# Binder notes: the helical face of a cobaltochelatase subunit

The target is a cobaltochelatase subunit from an unclassified Candidatus Accumulibacter, and the sequence shown may be only one domain of it. Cobaltochelatases insert cobalt into the ring of vitamin B12 precursors.

Target sequence: MQPATVVGLQQWAAHVTLDERVLAYAVAIVRASRDTPGLASGAGPRGPIALVRAARARALIGGRGFATPDDVKAVALPALRHRVTPTAEAEIEGLTADELLHSLLERVPAPRL

The site is mostly helical. Ala57, Leu60, Ile61, Val75, Pro78 and Ala79 give it an apolar surface, and Arg53, Arg56, Arg58, Arg81 and Arg83 surround that surface with positive charge. Gly63 sits in a loop at one edge.

The binder is a 69-residue minibinder made of three helices.

Starting binder sequence: MSEKELKKIMKEFAKLFKRYKEALKKDKNDKKVRKEIKKLENQLYDLIVVLIEYMDDEEINAFIGRAKQ

The two are predicted to dock like this:
Amino acid sequence: MQPATVVGLQQWAAHVTLDERVLAYAVAIVRASRDTPGLASGAGPRGPIALVRAARARALIGGRGFATPDDVKAVALPALRHRVTPTAEAEIEGLTADELLHSLLERVPAPRL
Amino acid sequence: MSEKELKKIMKEFAKLFKRYKEALKKDKNDKKVRKEIKKLENQLYDLIVVLIEYMDDEEINAFIGRAKQ
Repeated sequence: MQPATVVGLQQWAAHVTLDERVLAYAVAIVRASRDTPGLASGAGPRGPIALVRAARARALIGGRGFATPDDVKAVALPALRHRVTPTAEAEIEGLTADELLHSLLERVPAPRL
Repeated sequence: MSEKELKKIMKEFAKLFKRYKEALKKDKNDKKVRKEIKKLENQLYDLIVVLIEYMDDEEINAFIGRAKQ
């Protein structure tokens, strides 16, 4: 028996499923980061992947086999804070990436599952 | 990031996860317990975001699965 087969079975058992609506929510958050006043640069194409992976990890930490919109929301700031850049105006005003991302999250509707 | 630095982060995650599991057994009507749980969760999420940059999905799922035991 190959070691990769054993590892694969362990990961399959711990696999956290992701509804397509939760994926779309992660994409919507990243897209909104490109259209948020105060952000000069939004998250790039890797942003949704990072967000989904962090959300699935949060679900696993919580003992769940599925990721929810709340998982995505809870990890959005840590997952995206280094993937966005505030404008010079925002920085002068003392606004942080975290504050701008928090405002952004309030505007992006979470899906109902 | 070096292999040694990655292993250090993994050890910190496992240590925090143990504390998190212990905190979940406490009385959640206690405000101090709820604050501890939230703090531990935030620390775990910060570490996860770092770990996913250096581990693929299969590796991260296996690691978290082991840490839960």

Structures and outcomes alike are computed: binding is judged from modelled complexes and how their interfaces score, not from measurements. Each mutant is compared with the incumbent, the best design so far.

## Where helix 2 hands over to helix 3

Asp57 to Ser plus Glu59 to Lys vs. the incumbent, predicted binding: a large advantage to the incumbent, which stays. Both residues are on binder helix 3. Asp57 forms salt bridges with target Arg53 and Arg56, while Glu59 has no steady contact. The mutant's pose is too uncertain to read, but losing a negative charge beside two arginines may contribute.

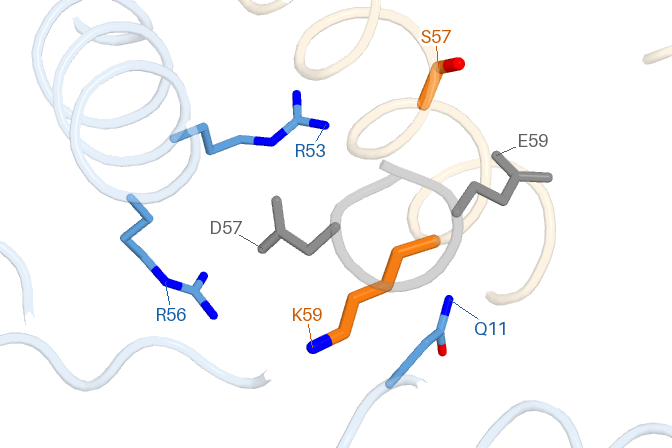
Asp57 to Ser and Glu59 to Lys laid onto the earlier pose, near target Gln11, Arg53 and Arg56; old side chains are gray, new ones orange and target residues blue. Each close-up shows one of several predicted models, with close polar atoms joined by dashes; the text goes by what most predictions agree on, which may be fewer bonds.

Let's talk about Ile52 to Val. It is predicted to hurt binding to the target, so the incumbent stays. Ile52, on helix 2, packs against target Ala50 and Arg53, and its backbone hydrogen-bonds to Arg53. Val is also apolar but smaller, so it may fill the space less well. With no reliable pose for the mutant, the contacts can't confirm this.

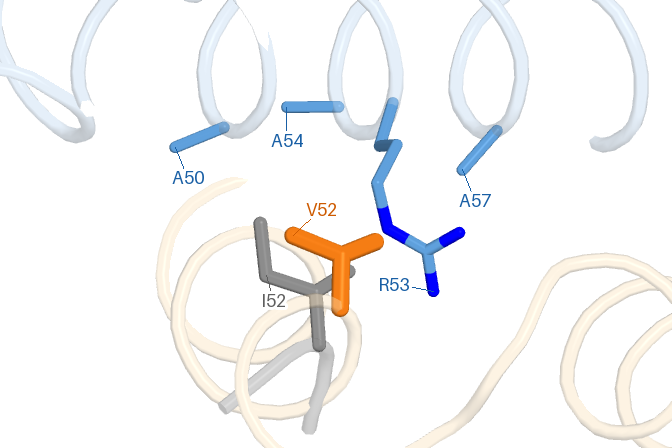
Ile52 to Val, with target Ala50, Arg53, Ala54 and Ala57.

## The far end of helix 3

With the incumbent as the baseline, Lys68 to Arg is predicted to raise affinity for the target by a large margin. The incumbent now carries Arg68. The Lys68 side chain hydrogen-bonds to the backbone of target Leu60; Arg68 instead packs against Gly63. Elsewhere, the side chain of binder Asn61 gains a hydrogen bond to the backbone of target Ala13. Arg keeps the positive charge on a larger side chain, which may reach more of this edge.

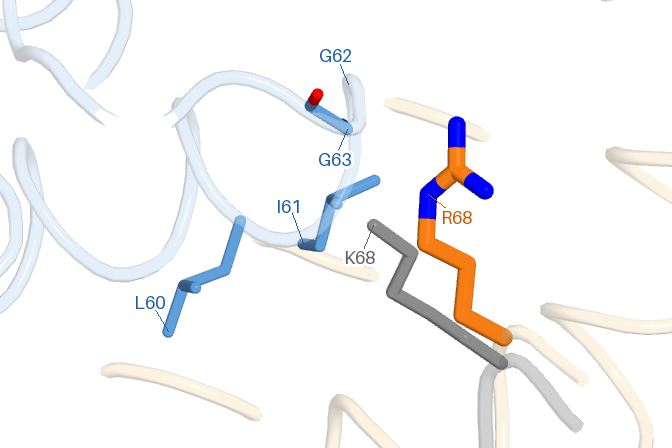
Lys68 to Arg, with target Leu60, Ile61, Gly62 and Gly63.

## Helix 1 and the middle of helix 2

Phe17 to His plus Ile52 to Leu in the binder: likely a far poorer binder than the incumbent, by prediction, so neither mutation is kept. Phe17, on helix 1, packs against target Ile61, and His17 only grazes it. Leu52 keeps the backbone hydrogen bond to Arg53 and adds contact with Ala54. The more polar His may suit Ile61 poorly, though the pair leaves the blame unassigned.

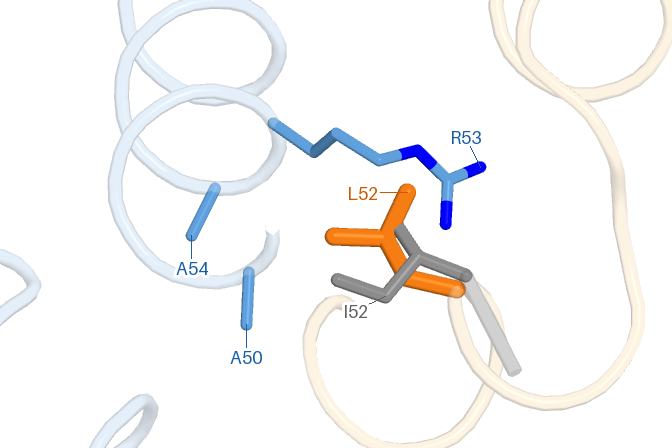
Ile52 to Leu, with target Ala50, Arg53 and Ala54.

Phe17 to Val plus Tyr45 to Glu vs. the incumbent, predicted binding: advantage to the incumbent, which is unchanged. Val17 loses the contact with target Ile61. On helix 2, Tyr45 hydrogen-bonds to Arg58 and packs on Arg58, Ile61 and Val75; Glu45 forms a salt bridge with Arg58 and packs on it, Ala74 and Val75. The smaller Val17 may leave Ile61 less well covered, but this mutant can't separate the two mutations.

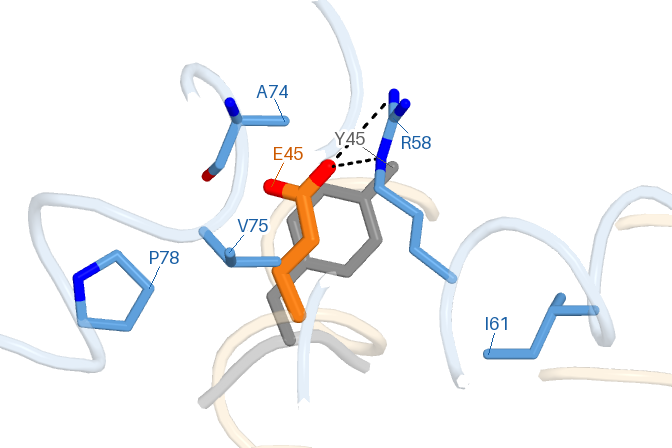
Tyr45 to Glu, with target Arg58, Ile61, Ala74, Val75 and Pro78.

Let's talk about Ile48 to Asn. It is predicted to hurt binding to the target badly, and the incumbent stays. Ile48 sits mid-helix 2 and packs against target Ala57. The mutant gives no dependable pose, but a polar amide is a plausible misfit on such an apolar surface. As a single mutation, this one can be judged on its own.

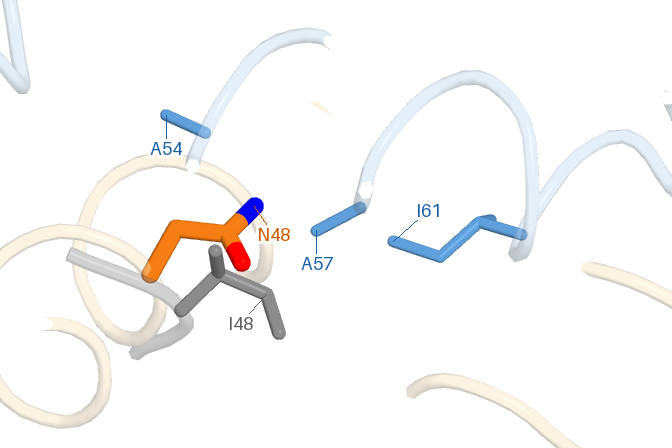
Ile48 to Asn laid onto the earlier pose, with target Ala54, Ala57 and Ile61.

## Along helix 2 and into the loop

With the incumbent as the baseline, Val50 to Ile is predicted to keep affinity for the target about where it is. The incumbent keeps Val50. Neither side chain has a steady target contact, which fits the small effect. Asn61 loses its contacts with target Ala13 in this model, yet the prediction hardly moves.

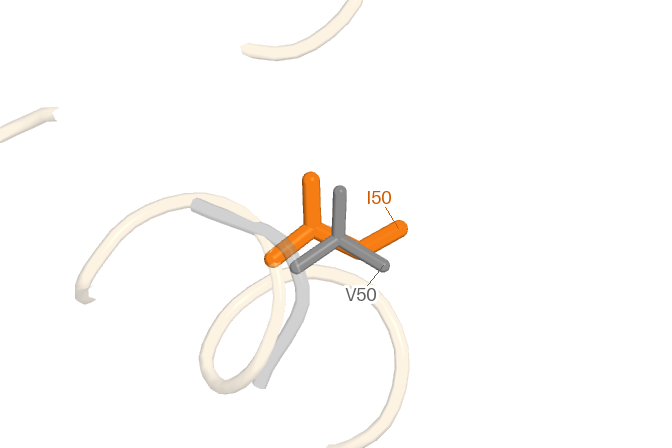
Val50 to Ile, with no target residue close enough to be drawn.

Leu44 to Arg plus Val49 to Ile in the binder: likely a far poorer binder than the incumbent, by prediction, so both are dropped. Val49 packs against target Pro78 and Ala79; Leu44 has no steady contact in the incumbent. The mutant's pose is not reliable enough to show what changes. The bulkier Ile49 may crowd its neighbors, but Arg44 could equally be at fault.

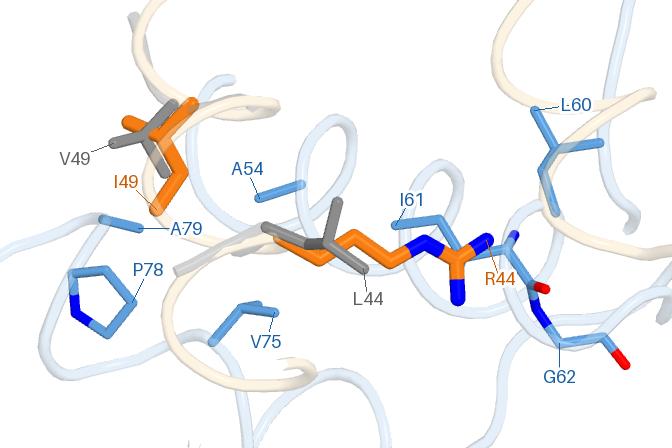
Val49 to Ile and Leu44 to Arg laid onto the earlier pose, with target residues including Ile61, Val75, Pro78 and Ala79.

Lys11 to Glu plus Asp56 to Ser vs. the incumbent, predicted binding: roughly a tie, and the incumbent stays. Position 11, on helix 1, has no steady target contact with either residue. Position 56, in the loop before helix 3, grazes target Arg53 both before and after. With so little contact to alter, a small effect is unsurprising.

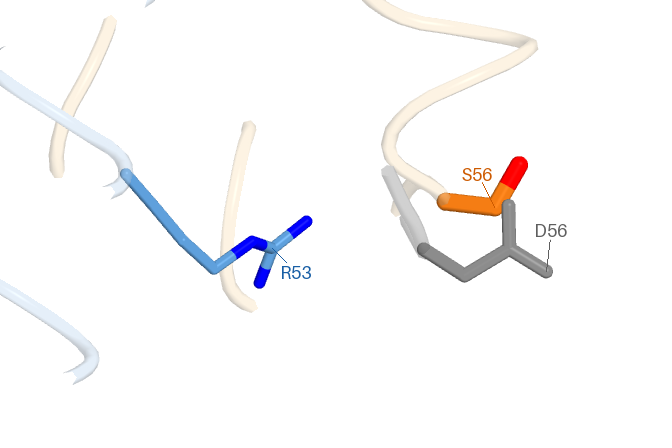
Asp56 to Ser, with target Arg53.

Let's talk about Ile48 to Leu plus Asp57 to Ser. Together they are predicted to hurt binding to the target badly, and neither is carried forward. Leu48 still packs against target Ala57. Ser57 only brushes Arg53, where Asp57 forms a salt bridge. The lost charge pairing is the likelier reason, though Leu48 isn't cleared.

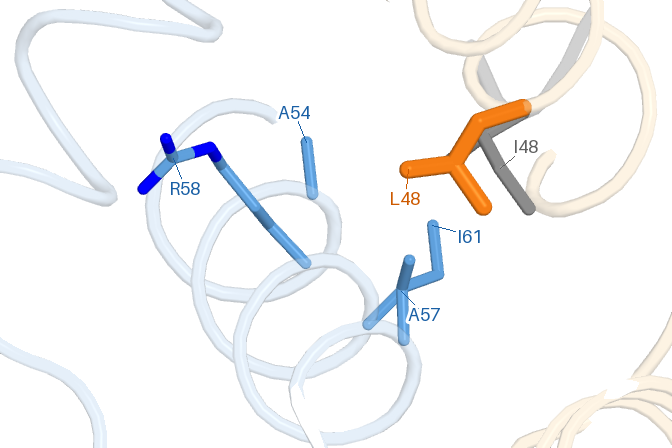
Ile48 to Leu, with target Ala54, Ala57, Arg58 and Ile61.

## Around Arg58 and Ile61

With the incumbent as the baseline, Tyr45 to Glu plus Ile52 to Val is predicted to raise affinity for the target. The incumbent now carries Glu45 and Val52 along with Arg68. Glu45 swaps Tyr45's hydrogen bond to target Arg58 for a salt bridge and packs on Arg58, Ala74 and Val75. Val52 keeps its backbone hydrogen bond to Arg53 and also touches Ala54. A negative side chain suits Arg58, which may help, but the gain belongs to the pair.

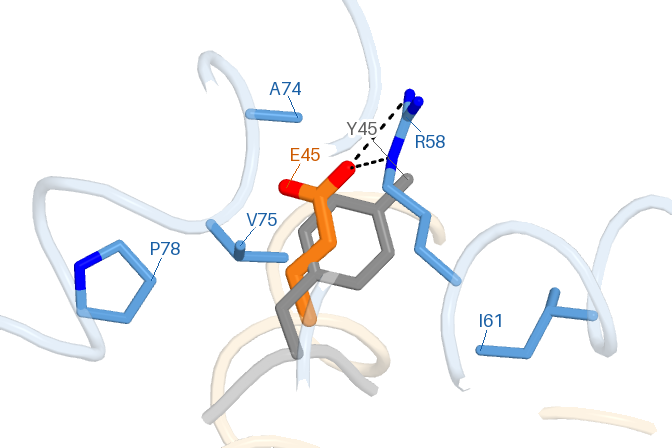
Tyr45 to Glu, with target Arg58, Ile61, Ala74, Val75 and Pro78.

Tyr20 to Phe plus Ile48 to Leu in the binder: likely a far poorer binder than the incumbent, by prediction, and the incumbent stays. Phe20, on helix 1, still packs against target Ile61, as Tyr20 does. Leu48 keeps Ala57 and Arg58 but loses Ile61. That lost apolar contact may matter, yet it looks too modest to explain so large a drop.

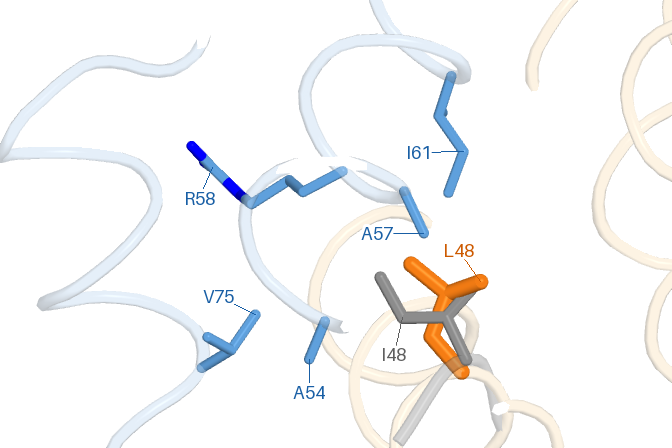
Ile48 to Leu, with target Ala54, Ala57, Arg58, Ile61 and Val75.

## The outer positions and the arginine edge

Asn42 to Arg plus Gly65 to Ile vs. the incumbent, predicted binding: advantage to the mutant. The incumbent now adds Arg42 and Ile65. Arg42, on helix 2, has no steady target contact, and Ile65, on helix 3, just grazes Leu60. Val52 even loses its contact with Ala54. The contacts don't explain the gain.

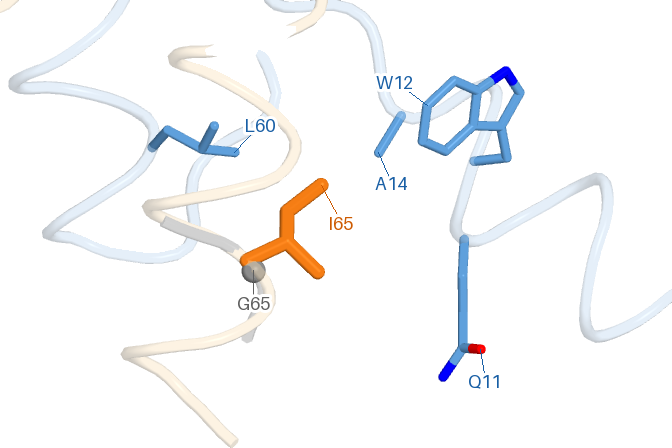
Gly65 to Ile, with target Gln11, Trp12, Ala14 and Leu60.

Let's talk about Glu53 to Ala plus Met55 to Pro. The pair is predicted to hurt binding to the target badly, so the incumbent stays. Glu53, near the end of helix 2, forms a salt bridge with target Arg83; Met55, in the loop, hydrogen-bonds to Arg53 through its backbone. The mutant's pose can't be trusted, but Ala53 has no charge to offer Arg83, a plausible part of the loss.

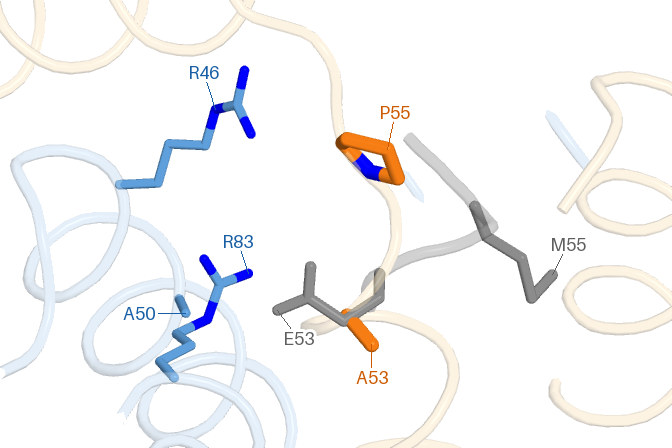
Glu53 to Ala and Met55 to Pro, with target Arg46, Ala50 and Arg83.

With the incumbent as the baseline, Val49 to Leu plus Arg68 to Met is predicted to lower affinity for the target by a large margin. Neither is kept. Val49 packs against target Pro78 and Ala79, and the Arg68 side chain hydrogen-bonds to the backbone of Ile61. Met68 is uncharged and can't be expected to replace that bond, but the pose is unclear and Leu49 may share the blame.

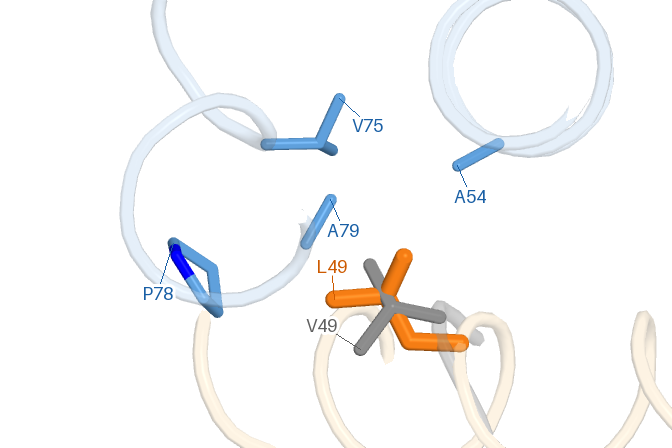
Val49 to Leu, with target Ala54, Val75, Pro78 and Ala79.

Lys21 to Met plus Glu58 to Asp in the binder: likely on par with the incumbent, by prediction, so the incumbent stays. Neither position, one on helix 1 and the other on helix 3, has a steady target contact before or after. That fits the small effect.

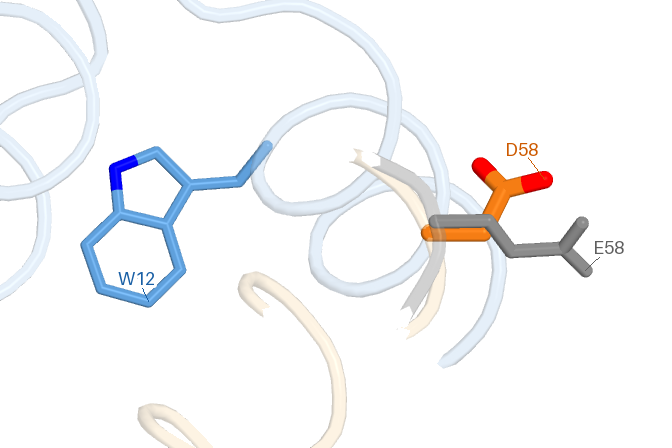
Glu58 to Asp, with target Trp12.

## The final design

The overall best is the starting binder with Asn42 to Arg, Tyr45 to Glu, Ile52 to Val, Gly65 to Ile and Lys68 to Arg. It is predicted to bind far better than the start.

Final binder sequence: MSEKELKKIMKEFAKLFKRYKEALKKDKNDKKVRKEIKKLERQLEDLIVVLVEYMDDEEINAFIIRARQ

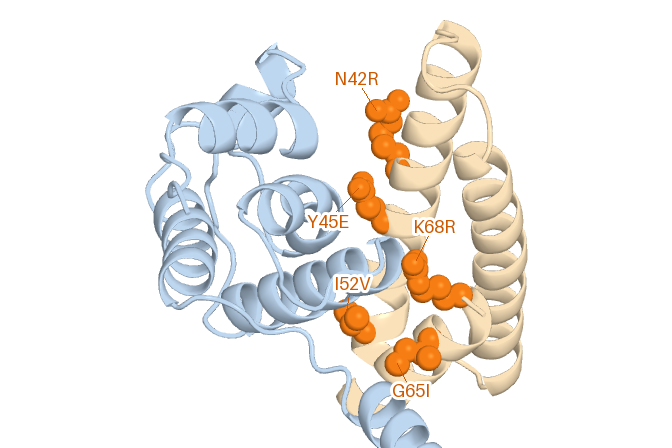
The whole final complex, with the target pale blue, the binder pale orange and the side chains that differ from the start as orange spheres.

## What this target wants from a binder

The predictions favor an apolar core flanked by charge. Target Ile61 is its center, met by Phe13, Phe17, Tyr20, Leu44, Ile48 and Ile64. Ile48 has the clearest support: Asn alone is predicted to do great harm, and Leu appears only in losing pairs. An aromatic at 17 and Val at 49 also look worth keeping, though their replacements were always tested with other mutations.

Around the core, the arginines favor acidic partners: Asp57 for Arg53, Glu53 for Arg83 and Glu45 for Arg58. The evidence comes from paired mutations, and Glu45 appears in both a losing and a winning pair. Val52 is just as dependent on context, losing alone in the starting design but winning beside Glu45.

At position 68, Arg is clearly favored over Lys, the one gain here that a single mutation isolates. The gain from Arg42 and Ile65 is shared and unexplained. Positions 11, 21, 50, 56 and 58 appear tolerant of the changes tried. The main things to avoid are polar groups against the apolar core and the loss of acidic side chains facing the arginines.